# Reshaping a minibinder for ferrous iron transport protein A

The starting design is a 92-residue minibinder that pairs one of its strands with a strand of its target, ferrous iron transport protein A from Eubacteriales. All structures and binding changes here are computed predictions, not laboratory measurements.

Target sequence: MNCTLDTLMQGKRGLVTELYTQGAMRRRLMDLGITPGTQIEALFRGTRGGMTAYLIRGTVIALRPEDARAVRVQTCENTSGAHENTSR

Starting design: SPDNLYLKIRVGDEEFLVPLASPPRRRRRDRTIFRVKVLGRSEDGEVFDLDFVVEISPDGTLTPRRRATGDDPRARDARVEAITAEEALRAQ

A model of the two together, with the target as the first chain:
């Protein structure tokens, strides 16, 4: 399931797929480790426009909703891991 | 217990909360340390980041401190405070 990072529920994890921002903001997000292929967990979701704390590669990063909205994530659904095909 | 505490961080007119119980902690000798980075925006749209460290002593004492970041003057005005979960709910 694909969503924007600002909609990720507290305690849930997502995999960054894409950034919908340009220029200095894009570079800063990537410098903070928000890059395609990185796992993000929402730690404390702010209400009424407050910042949300995210866990990224062992560091807590706080983002405003409008900045988090620029980050596309794929959430983990309740599917078993990939099955290997028969060997041979 | 740090499970019931949050960091309240203020930068100018902006405020946000970081739960102390959720992030993985890094150990350093007999202390627990975690880092928080804040991505902020000035009124003119310039992006900046602030870097904070919280140390948790073996006896459970919390020592929040700001790390210096670049030339941004807002980093010098940032304030860090540890608050209870009850206070955090009222502050949202």
């Amino acid at each position: 399931m694909n969503c924007t990072l600002d909609t990720l529920m507290q305690g849930k994890r997502g995999l960054v797929t894409e950034l919908y921002t340009q220029g200095a903001m894009r570079r800063r997000l990537m410098d903070l480790g928000i890059t395609p292929g990185t796992q993000i967990e929402a730690l404390f979701r702010g209400t009424r426009g407050g910042m949300t704390a995210y866990l990224i590669r062992g560091t807590v990063i706080a983002l405003r909703p409008e900045d988090a909205r620029a980050v596309r994530v794929q959430t983990c659904e309740n599917t078993s891991g990939a099955h290997e095909n028969t060997s041979r | 217990s740090p499970d019931n505490l949050y960091l309240k961080i203020r930068v100018g007119d902006e405020e946000f909360l970081v739960p102390l119980a959720s992030p993985p902690r890094r150990r350093r000798r007999d202390r627990t340390i975690f880092r928080v980075k804040v991505l902020g925006r000035s009124e003119d749209g310039e992006v900046f980041d602030l870097d904070f460290v919280v140390e948790i002593s073996p006896d459970g004492t919390l020592t929040p401190r700001r790390r210096a970041t670049g030339d941004d003057p807002r980093a010098r005005d940032a304030r860090v405070e540890a608050i209870t979960a009850e206070e955090a709910l009222r502050a949202q």

The backbone of binder Lys37 and Leu39 hydrogen-bonds to the target strand carrying Val60 and Ala62, while the Leu39 side chain nestles among target Met25, Arg28, Leu29, Leu32 and Leu63. Binder Tyr6, Leu17, Pro19 and Gln92 surround target Phe44. Salt bridges join binder Glu14 to target Arg64 and binder Arg41 to target Asp67.

Each step makes substitutions in the incumbent, the best binder so far.

## What do glutamate 14 to aspartate, phenylalanine 34 to leucine, arginine 41 to phenylalanine and valine 47 to isoleucine do?

Together they are predicted to impair binding, so the starting design stays. The variant cannot be placed reliably on the target. Phenylalanine cannot reproduce Arg41's salt bridge to target Asp67, but any of the substitutions could contribute.

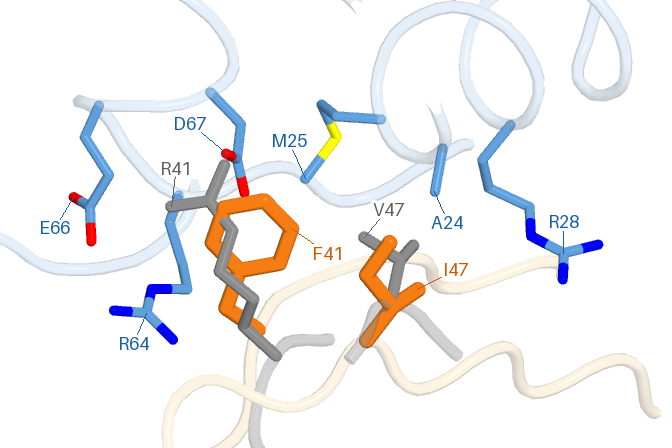
Arginine 41 to phenylalanine and valine 47 to isoleucine are overlaid on the earlier pose near target Met25, Arg28 and Asp67, with old side chains gray, new ones orange and target residues blue. Only one of the repeated predictions is pictured each time, with dashes for its possible hydrogen bonds; only those that persist from model to model count as bonds in the text.

## How does leucine 89 to tyrosine fare?

It is predicted to improve binding and gives a new incumbent. Leu89, on a binder helix, has no lasting target contact. Tyrosine rests against target Phe44 and hydrogen-bonds to target Gln10, while binder Gln92 gains a hydrogen bond to the backbone of target Arg45. A ring tipped with a hydroxyl seems well suited to this partly aromatic, partly polar patch.

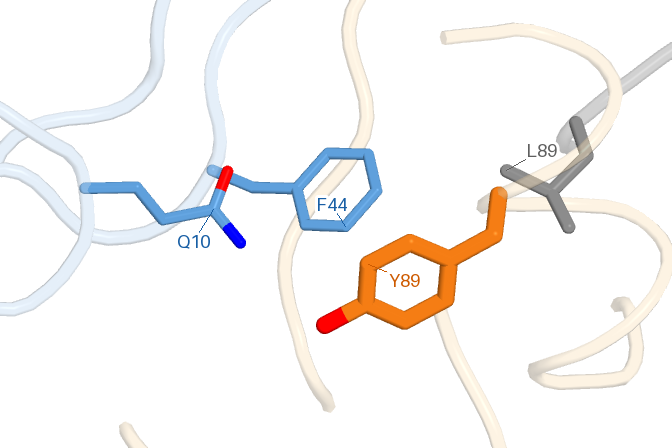
Leucine 89 to tyrosine is shown beside target Gln10 and Phe44.

## What about phenylalanine 16 to methionine and alanine 91 to threonine?

The pair is predicted to be deleterious and is dropped. Binder position 16 still meets target Met51 and Ala62, and position 91 still grazes target Thr47. However, binder Glu14 and Val38 lose contact with target Met51 and Ala62, respectively, suggesting looser packing around the flexible methionine.

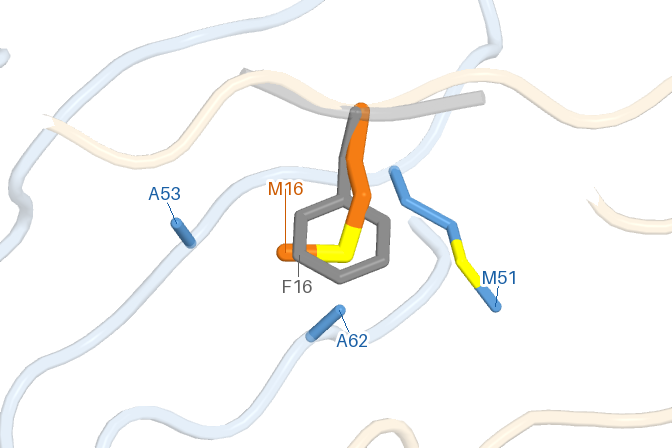
Phenylalanine 16 to methionine appears with target Met51, Ala53 and Ala62.

## What follows from lysine 37 to tryptophan and serine 42 to glutamate?

This step is predicted to be beneficial, and both substitutions carry forward. Trp37 keeps lysine's backbone pairing and its contacts with target Leu32 and Thr59, perhaps covering them better with its broad ring. Position 42 stays off the interface. Binder Phe34 also settles against target Val60, and binder Arg41 adds a backbone hydrogen bond to target Arg64. Neither substitution can be credited alone.

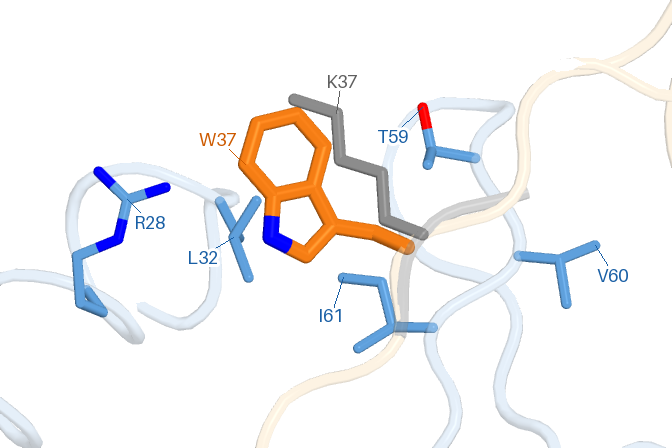
Lysine 37 to tryptophan is drawn near target Leu32, Thr59 and Val60.

## How do tyrosine 6 to glycine, glutamate 14 to arginine, serine 22 to phenylalanine and phenylalanine 34 to aspartate fare?

They are predicted to impair binding severely and are discarded. With no dependable pose, explanations are tentative. Gly6 removes a ring from target Phe44, Arg14 could repel target Arg64, and Asp34 brings charge toward the target's nonpolar Val60.

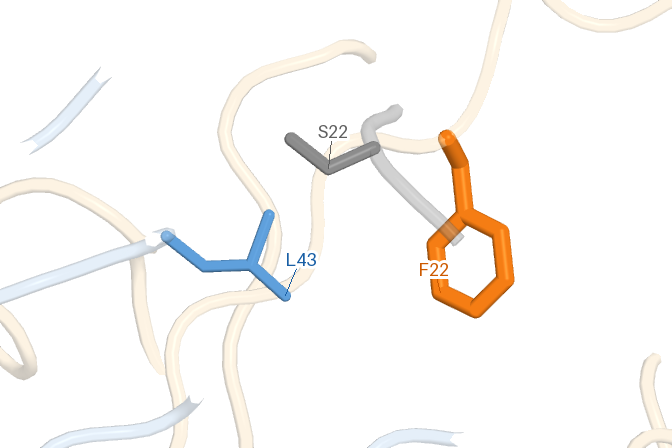
Serine 22 to phenylalanine is overlaid on the earlier pose beside target Leu43.

## What do tyrosine 6 to lysine, leucine 17 to methionine, leucine 39 to aspartate and alanine 91 to phenylalanine do?

The combination is predicted to be strongly deleterious, and the incumbent stands. Again the placement is uncertain. Putting charged Asp39 into leucine's largely hydrophobic pocket is plausibly costly, though the substitutions at 6 and 17 also alter residues that cover target Phe44.

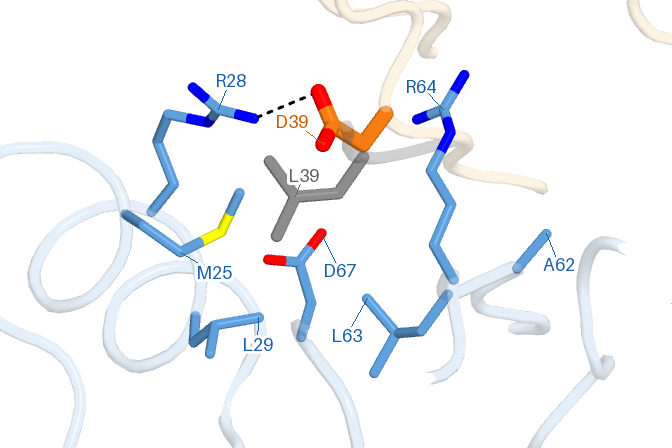
Leucine 39 to aspartate is shown with target Met25, Arg28, Leu29 and Leu63.

## What comes of glycine 40 to tryptophan and valine 47 to glutamine?

These are predicted to impair binding greatly, so neither is kept. Gly40 only skims the target, whereas Trp40 presses on target Met51 and Arg64. Gln47 keeps valine's contact with target Met25 but loses Ala24. The bulky ring may crowd the paired strands, and a polar amide may suit the target helix poorly.

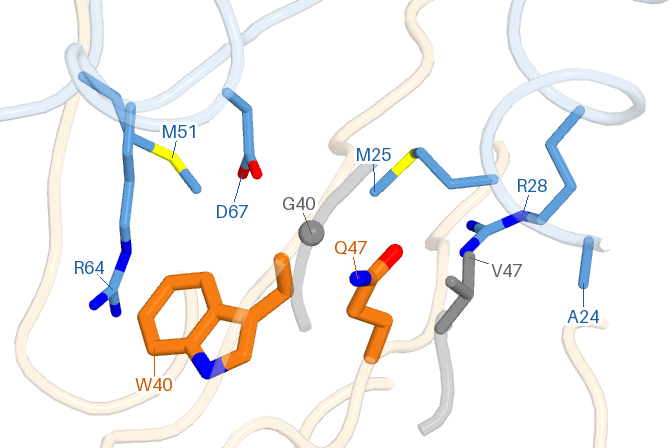
Glycine 40 to tryptophan and valine 47 to glutamine appear among target Ala24, Met25, Met51 and Arg64.

## What about phenylalanine 16 to valine and serine 22 to isoleucine?

This step is predicted to be neutral, leaving the incumbent in place. Val16 adds target Thr52 and Ala53 to phenylalanine's contacts, and Ile22 meets target Leu43 as serine does. Possibly offsetting this, binder Glu14 loses target Met51 and binder Leu39 loses target Leu32.

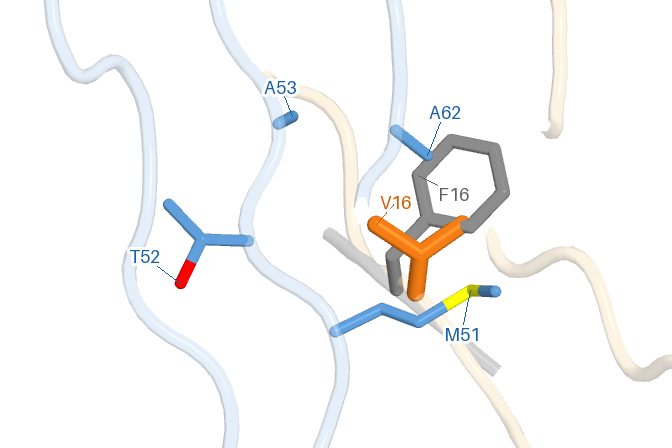
Phenylalanine 16 to valine is drawn with target Met51, Thr52, Ala53 and Ala62.

## How do serine 22 to isoleucine and threonine 69 to glycine fare?

Predicted binding hardly moves, and neither loop substitution is adopted. Ile22 again meets target Leu43, position 69 has no stable target partner, and binder Leu39 again loses target Leu32. Extra hydrophobic bulk at 22 appears to offer little.

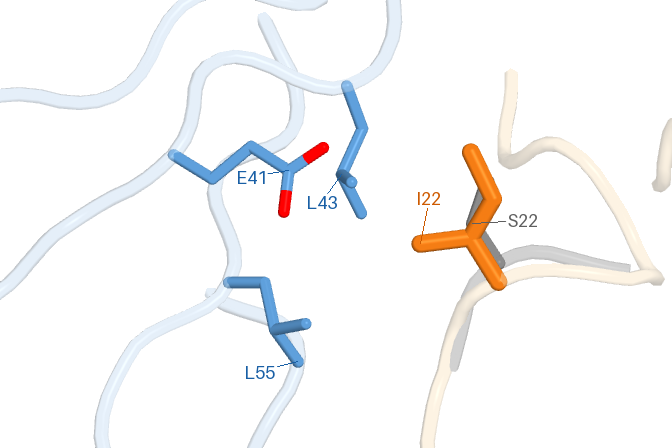
Serine 22 to isoleucine is shown near target Glu41, Leu43 and Leu55.

## What do valine 38 to alanine and alanine 91 to phenylalanine do?

The pair is predicted to impair binding and is set aside. Val38 leans on target Met51, while the shorter alanine merely brushes target Ala62, and binder Phe48 contacts Met51 instead. Phe91 hardly reaches the target, yet binder Tyr89 loses target Phe44 and binder Gln92 loses its bond to target Arg45. Either disturbance could be responsible.

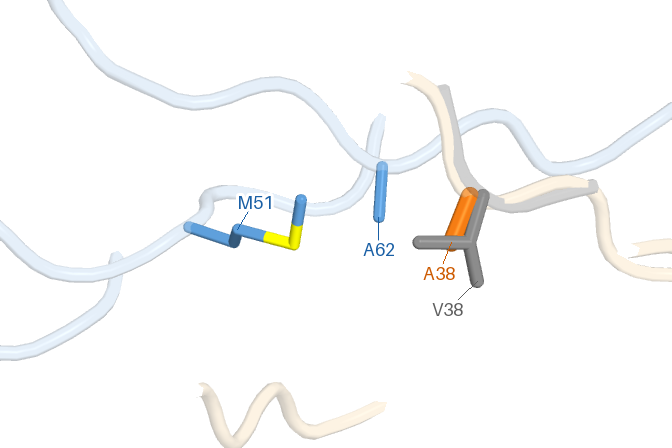
Valine 38 to alanine appears beside target Met51 and Ala62.

## What follows from arginine 41 to proline?

Proline is predicted to be deleterious, so arginine stays. Arg41 lies against target Met25, forms a backbone hydrogen bond to target Arg64 and pairs with target Asp67. Proline only rests against Arg64, which also loses its salt bridge to binder Glu14. Lacking both a charge and a backbone NH, proline probably fits this strand poorly.

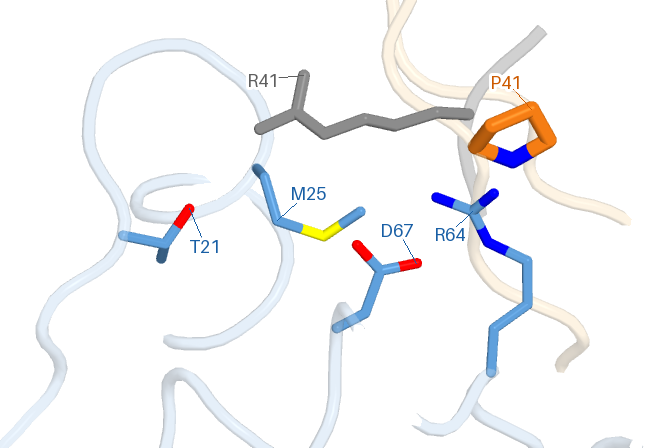
Arginine 41 to proline is drawn with target Met25, Arg64 and Asp67.

## How does tyrosine 6 to phenylalanine fare?

It is predicted to be neutral, and the incumbent keeps tyrosine. Either ring sits against target Phe44, suggesting that the hydroxyl contributes little.

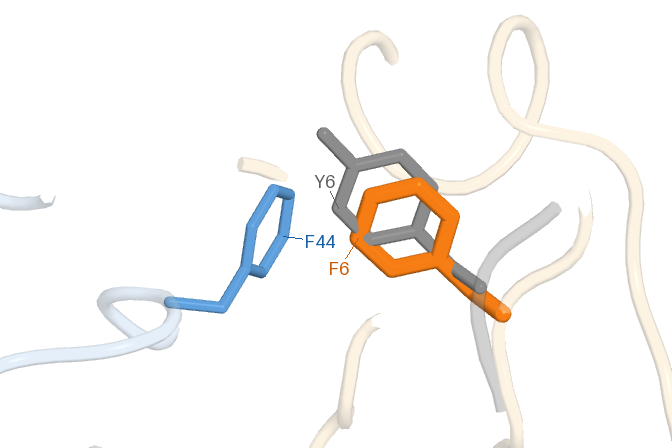
Tyrosine 6 to phenylalanine is shown beside target Phe44.

## What comes of glutamate 14 to aspartate, phenylalanine 16 to valine, arginine 25 to alanine and phenylalanine 34 to leucine?

The set is predicted to improve binding, and all four enter the incumbent. Asp14 keeps the salt bridge to target Arg64 and now also lies against it, while Val16 adds target Ala53. Between them, binder Glu15 gains a backbone hydrogen bond with target Met51, so shorter side chains may let this strand draw closer.

Binder position 25 remains off the interface, and Leu34 only grazes target Val60. That valine also loses contact with binder Pro23 and Arg35, and binder Leu39 loses target Leu32. Since Asp14 and Leu34 are tolerated here, Phe41 or Ile47 looks likelier to explain the first step.

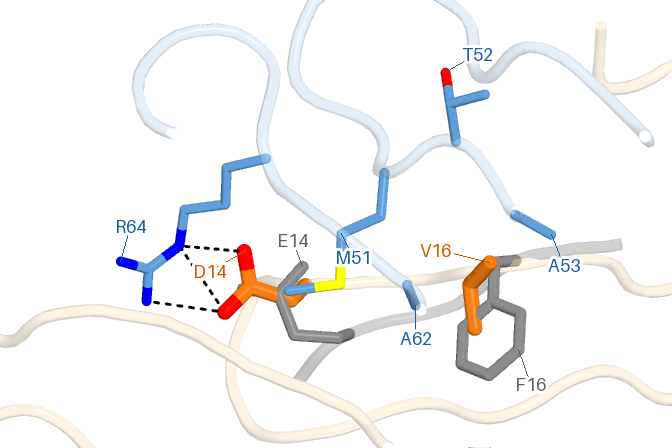
Glutamate 14 to aspartate and phenylalanine 16 to valine appear with target Met51, Ala53, Ala62 and Arg64.

## What does aspartate 71 to glycine do?

It is predicted to leave binding essentially unchanged and is not retained. Neither residue in this binder loop makes lasting contact with the target.

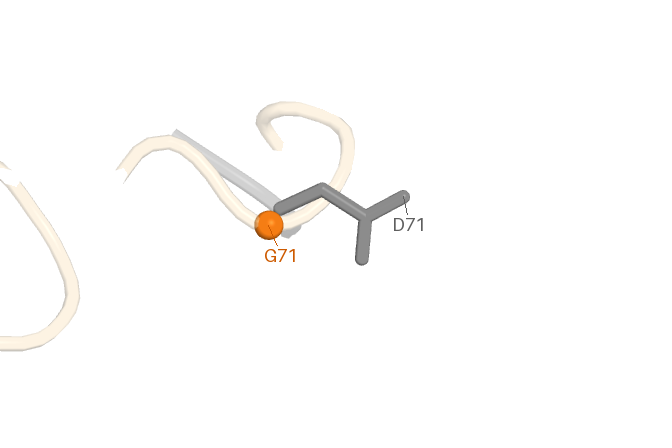
Aspartate 71 to glycine is shown with no target residue near enough to draw.

## What about proline 19 to phenylalanine, arginine 26 to glutamine, alanine 88 to methionine and glutamine 92 to tryptophan?

This step is predicted to impair binding sharply, and the incumbent holds. Positions 19 and 88 still touch target Phe44, and 26 remains uninvolved. Trp92, however, gives up glutamine's contact with Phe44 and its hydrogen bonds to target Gln10 and Arg45. Binder Glu15 also loses its bond to target Met51. These polar losses may explain much of the decline.

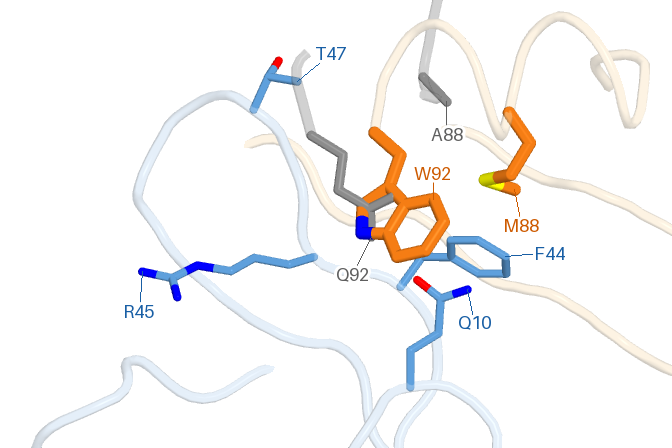
Glutamine 92 to tryptophan and alanine 88 to methionine are drawn near target Gln10, Phe44 and Arg45.

## How does alanine 91 to threonine fare alone?

The substitution is predicted to be neutral, so alanine remains. Both residues just skim target Thr47, although binder Tyr89 regains its hydrogen bond to target Gln10. This points to Met16 as the liability in the third step, though the incumbent has since changed.

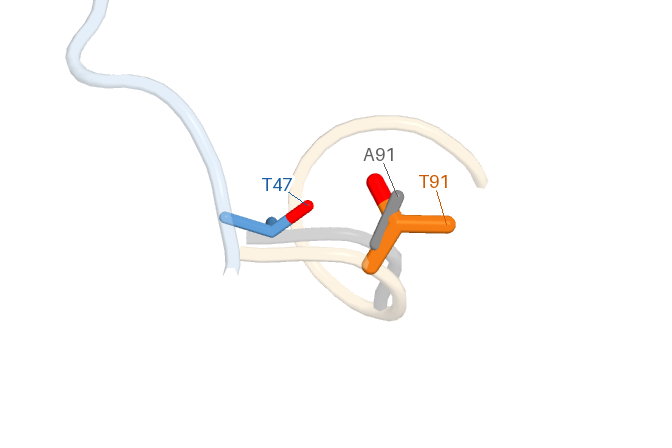
Alanine 91 to threonine appears beside target Thr47.

## What do tyrosine 6 to phenylalanine and threonine 84 to serine do?

They are predicted to make little difference and are not carried forward. Phe6 preserves the contact with target Phe44, and position 84 stays clear of the target. Binder Ala88 slips off Phe44 at no evident cost.

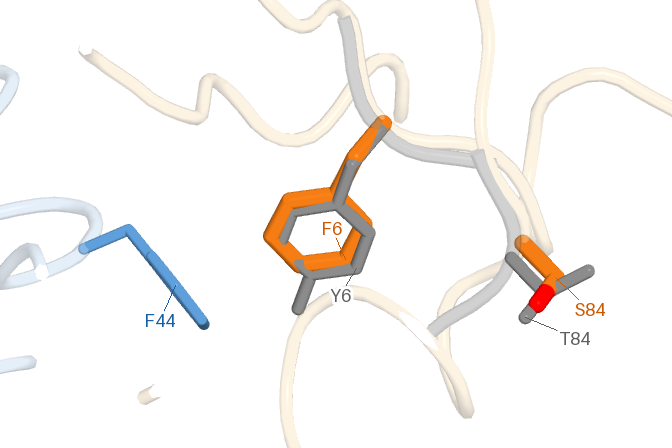
Tyrosine 6 to phenylalanine and threonine 84 to serine are shown with target Phe44.

## The resulting design

The best design overall is: SPDNLYLKIRVGDDEVLVPLASPPARRRRDRTILRVWVLGREEDGEVFDLDFVVEISPDGTLTPRRRATGDDPRARDARVEAITAEEAYRAQ

It carries Asp14, Val16, Ala25, Leu34, Trp37, Glu42 and Tyr89, which together are predicted to improve binding greatly over the start.

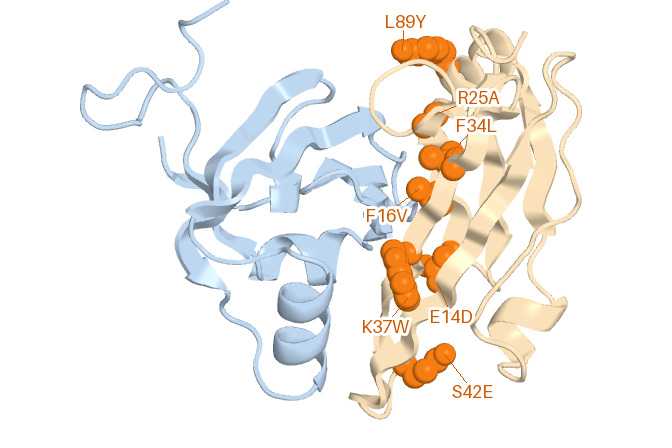
The final complex shows the target in pale blue and the binder in pale orange, with side chains that differ from the start as orange spheres.

## What this target wants

The predictions favor a binder strand that pairs with target Val60 and Ala62 and carries hydrophobic side chains: Trp37 over target Leu32, Val38 against target Met51, and Leu39 in the pocket beside the target helix. Nonpolar binder Val47 covers target Ala24 and Met25. Charges are best matched, with binder Arg41 facing target Asp67 and an acidic residue at 14 facing target Arg64. Compact Asp14 and Val16 accompany extra backbone pairing, though their predicted benefit appears only within a group of substitutions.

Around target Phe44, the predictions favor an aromatic ring at binder position 6, tyrosine at 89 and a hydrogen-bonding glutamine at 92. They disfavor proline at 41. With less certainty, because these changes come with others, they also disfavor negative charge at 34 or 39, positive charge at 14, methionine at 16, a smaller residue at 38, a polar one at 47, and bulky rings at 40, 91 or 92.